The target is a sensory transduction regulator from Nocardioides, and the binder is a minibinder of 63 residues.

Target sequence: MTEQDPAHRLLGLLADELHAADIPGWVLPPVGDAPAQLVVPIGDGDAPEEPTVLVCFLPGHDDPAVLQYMTVLDHDVPLAAVPTVARLLHLLNTNLVVTGFEVGETFSSVVFRHNQAVSVDPLDPAVVAWTLTMVAHAVVHYDALVAAACAGTEMAELSRSFAGIQAAIFAPDAPE

Starting binder, the first baseline: MEEEEYRLARIYIILLWRNPAVKEVIKKLKDGENREEIEEEYKEITKKIMEENKDKVKKIMKL

Co-folded model of the target and the binder:
Amino acid sequence: MTEQDPAHRLLGLLADELHAADIPGWVLPPVGDAPAQLVVPIGDGDAPEEPTVLVCFLPGHDDPAVLQYMTVLDHDVPLAAVPTVARLLHLLNTNLVVTGFEVGETFSSVVFRHNQAVSVDPLDPAVVAWTLTMVAHAVVHYDALVAAACAGTEMAELSRSFAGIQAAIFAPDAPE
Amino acid sequence: MEEEEYRLARIYIILLWRNPAVKEVIKKLKDGENREEIEEEYKEITKKIMEENKDKVKKIMKL
């Protein structure tokens, strides 16, 4: 059965386990060179800007398998902004447990991409759920700052805003 | 070959998920619409995006 691609089946089992933990997810079939993708909208579901994390198995890796987590941020990156965006992303990544953000000139895009070697015998849904949360957390906290960099905000101001965001995250009564 | 497959997968994931029509797939899944119809719609959108961008992807793959 072509719909029984091993990656597609494994992502389906993962989606079921995530639903049991109240994390919604749907598996979309492979189409040509686009692999099967587990699509995980993270958030309360009321806002159109909630991050979506895309999970797939990387082709050509099966012992161990490699899971890729990706969020495509919805910002165009002007060529002139690329050096500042790259500097900001480096600052963000050096302060994240799960990394990281990247910028690509050829796509005019910022993505968060994380690749994780995993066992599929068995695949641990708790590790995947934790990783999803960390990816979504990074995107939710820094999306506005990345948008500001894409819009031409200078690094000095970006650095001050970053420090403010960090202070808010680690405050004793932070709402996170 | 493995590197090429990975690069193509990454490129198409980015192209797909920058596209508003693909983002609507998520809304339809959340709304509980017919899963089979949504998957067919996703396949058709994806094929169209791949065809519309094949020359751009060829240029990127040469880099």

Every structure and every binding outcome described here is computed; none has been measured.

The first design carries R10D/T46A. On the binder's first helix, Arg10 forms a salt bridge with the target's Glu102 but also sits close to the target's Arg113, a like charge. Thr46, on the third helix, lies against the target's Val31. The design scores level with the baseline, which stays in place. Asp10 now forms a salt bridge with Arg113, and Ala46 keeps the Val31 contact. The binder's Tyr6, however, loses its hydrogen bond to Arg113. One attraction has probably been exchanged for another, with little net change.

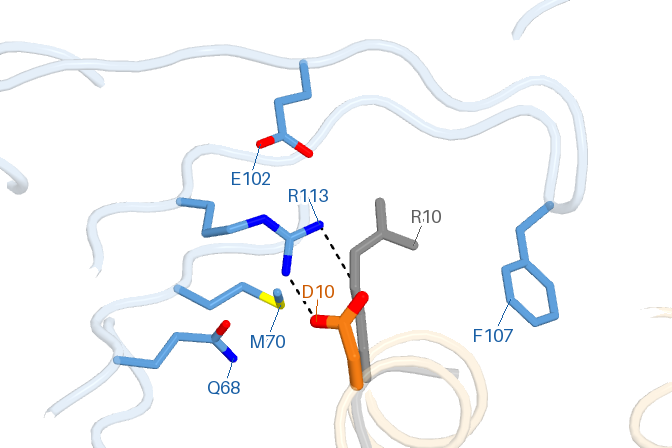
Close-up of R10D, with the old side chain in gray, the new one in orange and target residues including Glu102 and Arg113 in blue. Throughout, dashed lines are the polar contacts of just the one model drawn; the text follows the consensus of the predictions, so the two can differ.

Next comes I13V/I14A, two neighbors on the first helix. Ile13 touches the target's Pro35, Gln37 and Met70, while Ile14 lies against Phe107 and Val111. This design is predicted to bind worse, so the baseline is unchanged. Val13 keeps its contacts and adds Leu54, but Ala14 retains only Phe107. The smaller alanine probably fills the greasy patch less well, although the two substitutions were tested together.

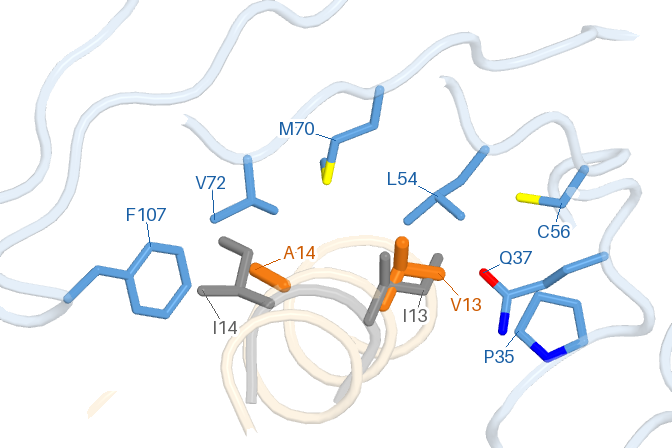
Close-up of I13V and I14A, with the target's Pro35, Leu54, Met70 and Phe107 among the residues drawn.

L8F/V25M/R35G/L63D spreads its changes widely. Leu8 sits against the target's Asp33, Val25 lightly meets Leu28, Arg35 hydrogen-bonds to the backbone of Val27, and Leu63, in the tail, grazes Thr106. The design scores below the baseline and is set aside. Phe8 still meets Asp33, but the other three positions lose their steady contact with the target. Glycine has no side chain with which to replace arginine's hydrogen bond, which may contribute; the share of each substitution is unknown.

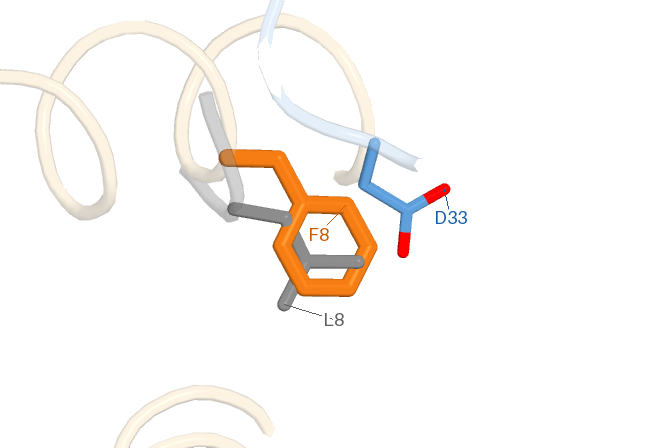
Close-up of L8F beside the target's Asp33.

The next design is I13V/L16F/R35M/K43P. Ile13 and Arg35 have the contacts already described; Leu16 lightly touches the target's Ala34 and Gln37, and Lys43, on the third helix, lies along Pro29 and Val31. The design falls far below the baseline, which is kept. The whole predicted pose shifts: the binder's Trp17 loses Leu28, Val39 and its hydrogen bond to Gln37, and Pro43 keeps only a slight touch on Val31. Proline tends to disrupt helices, so K43P is a plausible contributor, but four changes at once leave the cause open.

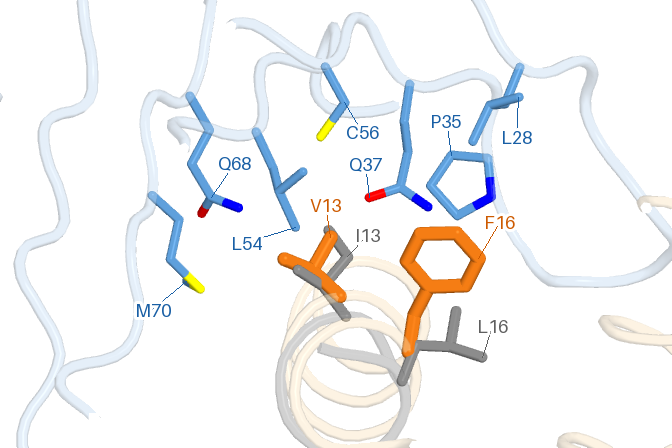
Close-up of I13V and L16F, with the target's Pro35, Gln37, Leu54 and Met70 among the residues drawn.

Y6E/R10D/E39I/K56F returns to position 10. Tyr6 lies on the target's Leu58 and hydrogen-bonds to Arg113, and Arg10 has the mixed surroundings seen earlier. On the third helix, Glu39 rests on Pro29 and Lys56 lightly touches Thr106. This design scores above the baseline and becomes the new one. Glu6 keeps Leu58 and hydrogen-bonds to His61, Asp10 pairs with Arg113, Ile39 stays on Pro29, and Phe56 reaches Phe107. Placing hydrophobic side chains beside proline and phenylalanine probably helps, though no single substitution can claim the gain.

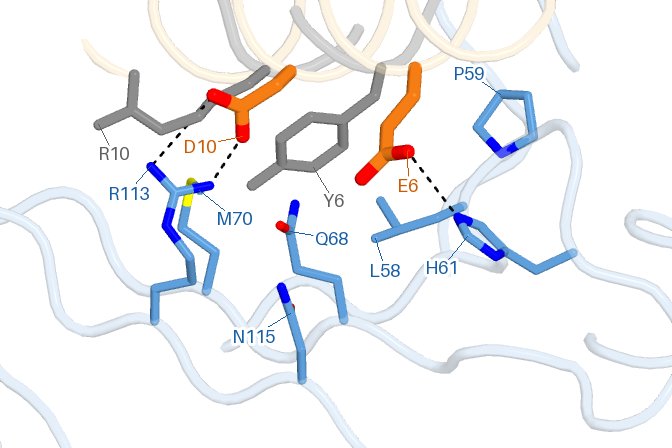
Close-up of Y6E and R10D near the target's Leu58, His61 and Arg113.

From this baseline, D10S/I14M/K30R/I39M is tried. Asp10 holds its salt bridge to Arg113, Ile14 touches Met70 and Phe107, Lys30 on the second helix lies on Trp26, and Ile39 meets Pro29. The result is about equal, and the baseline stays. Ser10 has only a weak contact with Gln68 and Arg113. Met14 adds Val111, Met39 adds Leu28, and Arg30 gains Pro41, a salt bridge with Glu50 and a hydrogen bond to the backbone of Gly43. The lost charge pair may be offset by these gains.

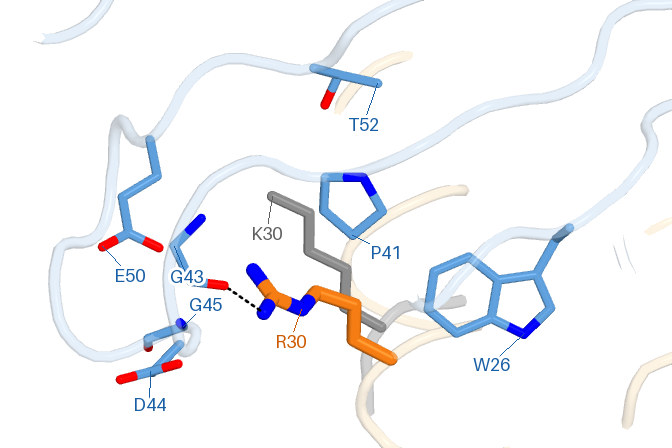
Close-up of K30R, with the target's Trp26, Pro41, Gly43 and Glu50 among the residues drawn.

L16Q/K30E/R35K/I39L follows. Leu16 has its slight contact with Ala34 and Gln37, Lys30 and Arg35 both lie against Trp26, and Ile39 is on Pro29. Again the design is predicted to bind about as well as the baseline, which is retained. Gln16 gains a hydrogen bond to Gln37, Glu30 stays on Trp26 but sits near the like-charged Glu50, Lys35 loses steady contact, and Leu39 touches Val27, Leu28 and Pro29 only lightly. Favorable and unfavorable changes may cancel.

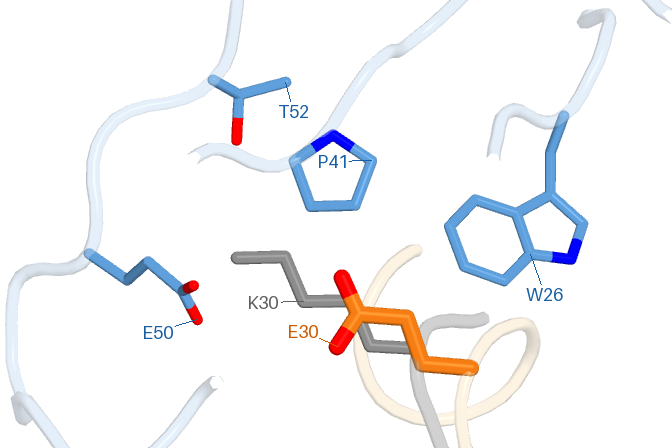
Close-up of K30E near the target's Trp26, Pro41, Glu50 and Thr52.

V25I/R35I changes two positions at the second and third helices. Val25 has no steady target contact in the baseline, while Arg35 lies on Trp26. The design is predicted to bind better and takes over as the baseline. Ile25 lightly meets Leu28, and Ile35 has only a light touch on Trp26. Elsewhere, the binder's Ile26 gains Pro41 and its Lys30 gains a salt bridge with Glu50. These small direct contacts do not fully explain the improvement, and the two substitutions cannot be separated.

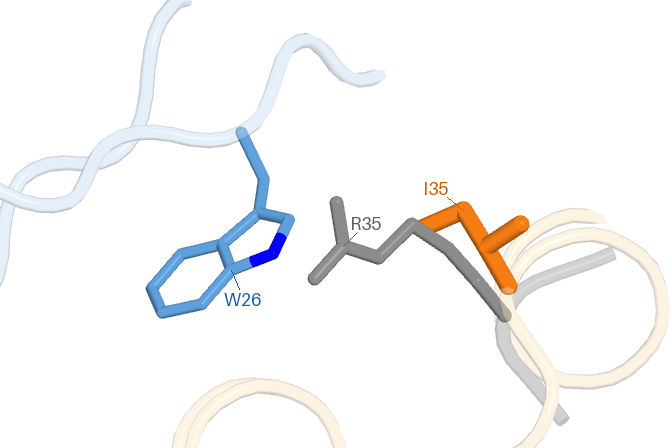
Close-up of R35I beside the target's Trp26.

With I13V/R18K, both changes are conservative and both lie on the first helix. Ile13 now touches Pro35, and Arg18 hydrogen-bonds to the backbone of Phe107. The score is essentially unchanged, so the baseline stands. Val13 remains on Pro35; Lys18 keeps the hydrogen bond and adds contact with Ser109. Lysine preserves arginine's positive charge, which probably makes the exchange easy to tolerate.

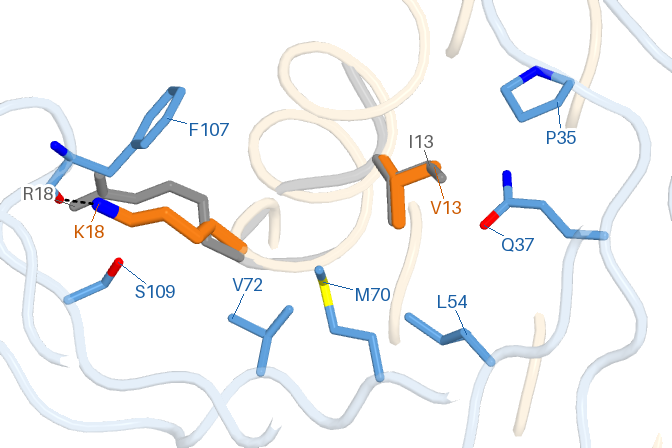
Close-up of I13V and R18K, with the target's Pro35, Phe107 and Ser109 among the residues drawn.

W17S/I26V removes a large side chain. Trp17 touches the target's Leu28, Val39, Leu54 and Val72 and hydrogen-bonds to Gln37; Ile26, on the second helix, contacts Val39, Pro41 and Thr52. Even so, the design scores level with the baseline, which is not replaced. Ser17 keeps only Val72 and Val26 only Val39, while the binder's Ile13 gains Gln37 and Cys56. So much lost contact would suggest a penalty, and the contacts do not explain why none is predicted.

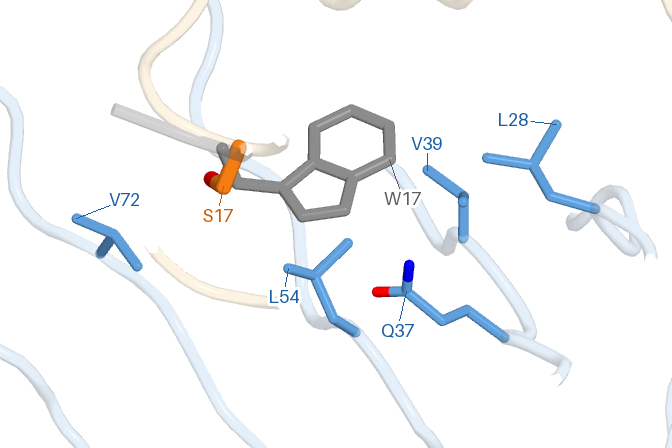
Close-up of W17S near the target's Leu28, Gln37, Val39, Leu54 and Val72.

Consider E2R/I13M/K43T/I60E. Glu2, at the start of the first helix, sits on Gly60; Ile13 is on Pro35; Lys43 spans Pro29 and Val31; and Ile60, late in the third helix, meets Thr106. The prediction is another near tie, and the baseline continues. Arg2 loses steady contact and Thr43 keeps only Val31, but Met13 reaches Gln37 and Leu54 as well as Pro35, and Glu60 still meets Thr106. The longer methionine may make up for contact lost elsewhere.

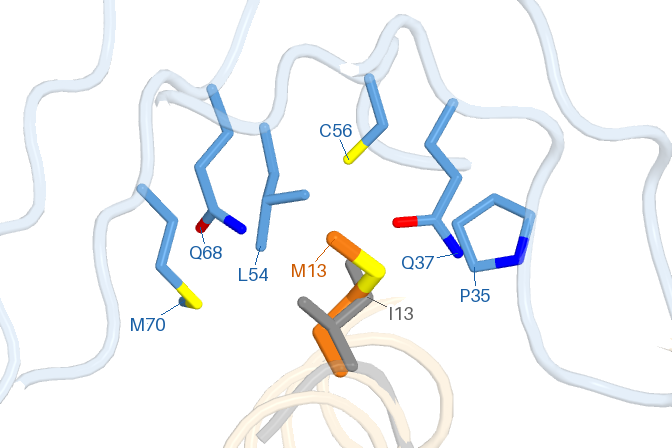
Close-up of I13M, with the target's Pro35, Gln37 and Leu54 among the residues drawn.

I14Y/Y42E alters two well-connected positions. Ile14 touches Met70, Phe107 and Val111; Tyr42, on the third helix, lies among Leu28, Pro29 and Val31 and hydrogen-bonds to Gln37. The design scores far below the baseline and is not carried forward. Its placement on the target is not predicted with confidence, so no new contacts can be read. Putting a charge where tyrosine met hydrophobic residues is a likely problem, but I14Y may share the blame.

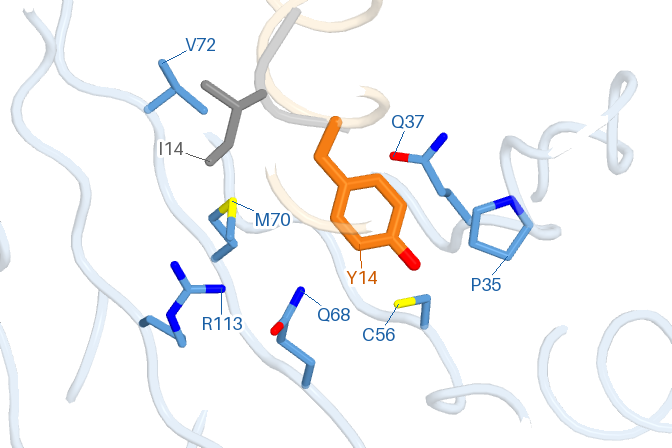
Close-up of I14Y laid onto the earlier design's pose, with the target's Met70 and Val72 among the residues drawn.

E2Q/R18E tests the first helix again, starting from Glu2 on Gly60 and Arg18 hydrogen-bonded to the backbone of Phe107. It comes out level, leaving the baseline unchanged. Gln2 lightly touches Pro59 and Gly60, while Glu18 hydrogen-bonds to Ser109 instead. Since position 18 can find a polar partner with either charge, its exact identity may matter little.

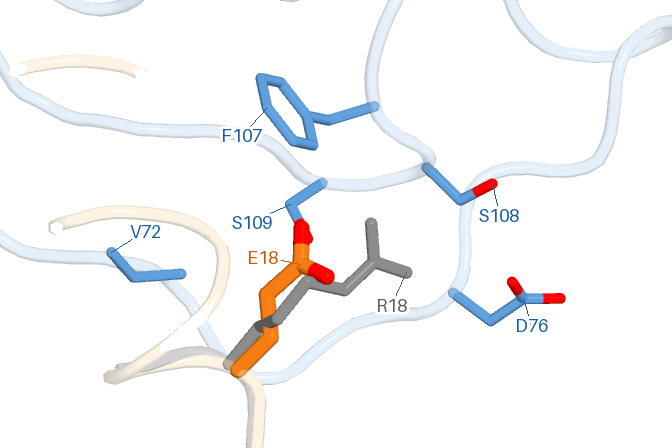
Close-up of R18E near the target's Phe107, Ser108 and Ser109.

L8F/L15Q/K30R/F56Q combines four changes. Leu8 is on Asp33, Leu15 on Phe107, and Phe56 on Thr106 and Phe107; Lys30 contacts Trp26 and Pro41 and pairs with Glu50. This design is predicted to bind worse, and the baseline holds. Phe8 keeps Asp33, and Arg30 keeps Trp26 and Pro41 while gaining a hydrogen bond to the backbone of Gly43. Gln15 loses steady contact, and Gln56 swaps its hydrophobic contacts for a hydrogen bond to the backbone of Thr106. Polar side chains probably suit the Phe107 area less well, though the effects are not isolated.

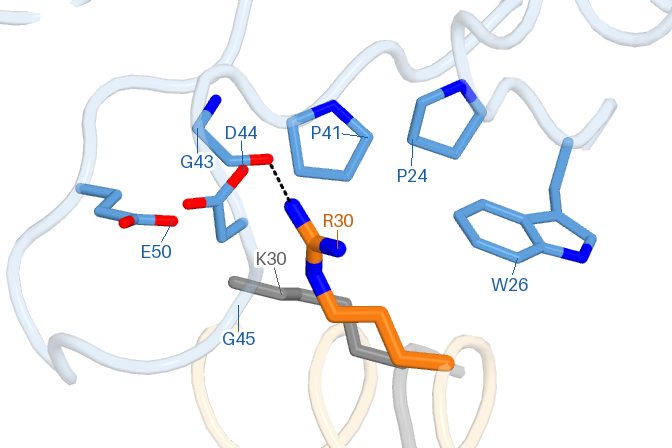
Close-up of K30R, with the target's Trp26, Pro41, Gly43 and Glu50 among the residues drawn.

E2V/R18K revisits two positions, with Glu2 on Gly60 and Arg18 bonded to the backbone of Phe107. The outcome is a tie, so the baseline remains. Val2 still rests on Gly60, and Lys18 keeps its hydrogen bond and adds Ser109. The main local contacts survive, which is consistent with the small effect.

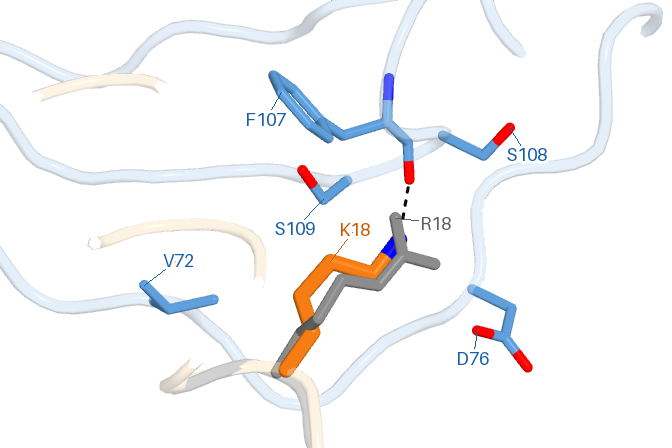
Close-up of R18K near the target's Phe107, Ser108 and Ser109.

I13H/K30V/Y42R/I60H replaces Ile13 on Pro35, Lys30 on Trp26, Pro41 and Glu50, Tyr42 on Leu28, Pro29, Val31 and Gln37, and Ile60 on Thr106. It scores far below the baseline and is dropped. Again there is no trustworthy placement from which to read contacts. Arginine brings charge to tyrosine's largely hydrophobic surroundings, a plausible difficulty, but any of the four could contribute.

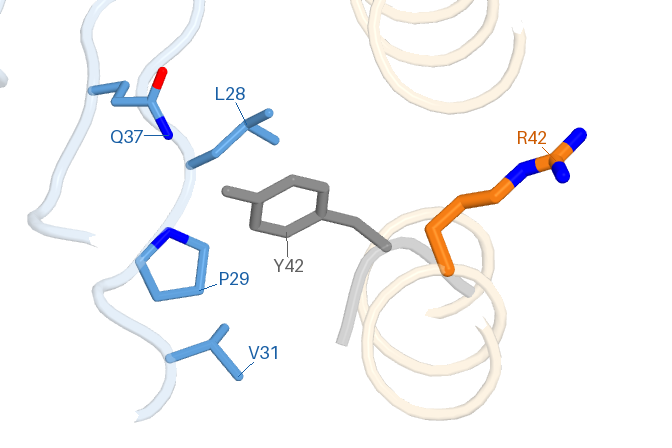
Close-up of Y42R laid onto the earlier design's pose, near the target's Leu28, Pro29, Val31 and Gln37.

The best design overall is the one that gained V25I/R35I on top of Y6E/R10D/E39I/K56F; it is predicted to bind better than the starting binder.

Final binder: MEEEEERLADIYIILLWRNPAVKEIIKKLKDGENIEEIIEEYKEITKKIMEENKDFVKKIMKL

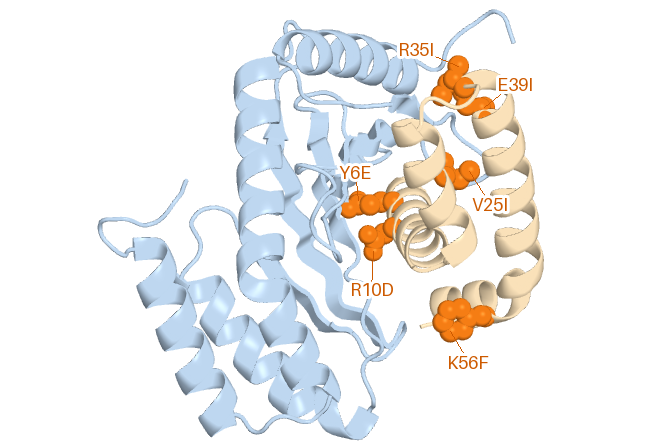
The whole final complex, with the target in pale blue, the binder in pale orange and the side chains that differ from the start shown as orange spheres.

The predictions favor a binder that covers this target's hydrophobic surface and places charge selectively at the edges. Position 14 appears to need a mid-sized hydrophobic side chain against Met70, Phe107 and Val111: isoleucine and methionine serve, while alanine and tyrosine appear only in weaker designs, each with a partner change. Position 42 is best left as tyrosine, since both charged replacements occur in designs that fall far behind. Hydrophobic residues suit position 39, beside Pro29, and phenylalanine looks useful at 56, near Phe107, though neither was tested alone.

At position 10, aspartate can pair with Arg113, but serine also appears in a design that ties, so the salt bridge may not be essential. Positions 2 and 18 tolerate varied side chains. Position 17 is a caution: tryptophan makes many contacts, yet a design with serine there scores level, so contact count alone is a poor guide. What to avoid, with less certainty, is proline at 43, charge at 42 and polar side chains at 15 and 56.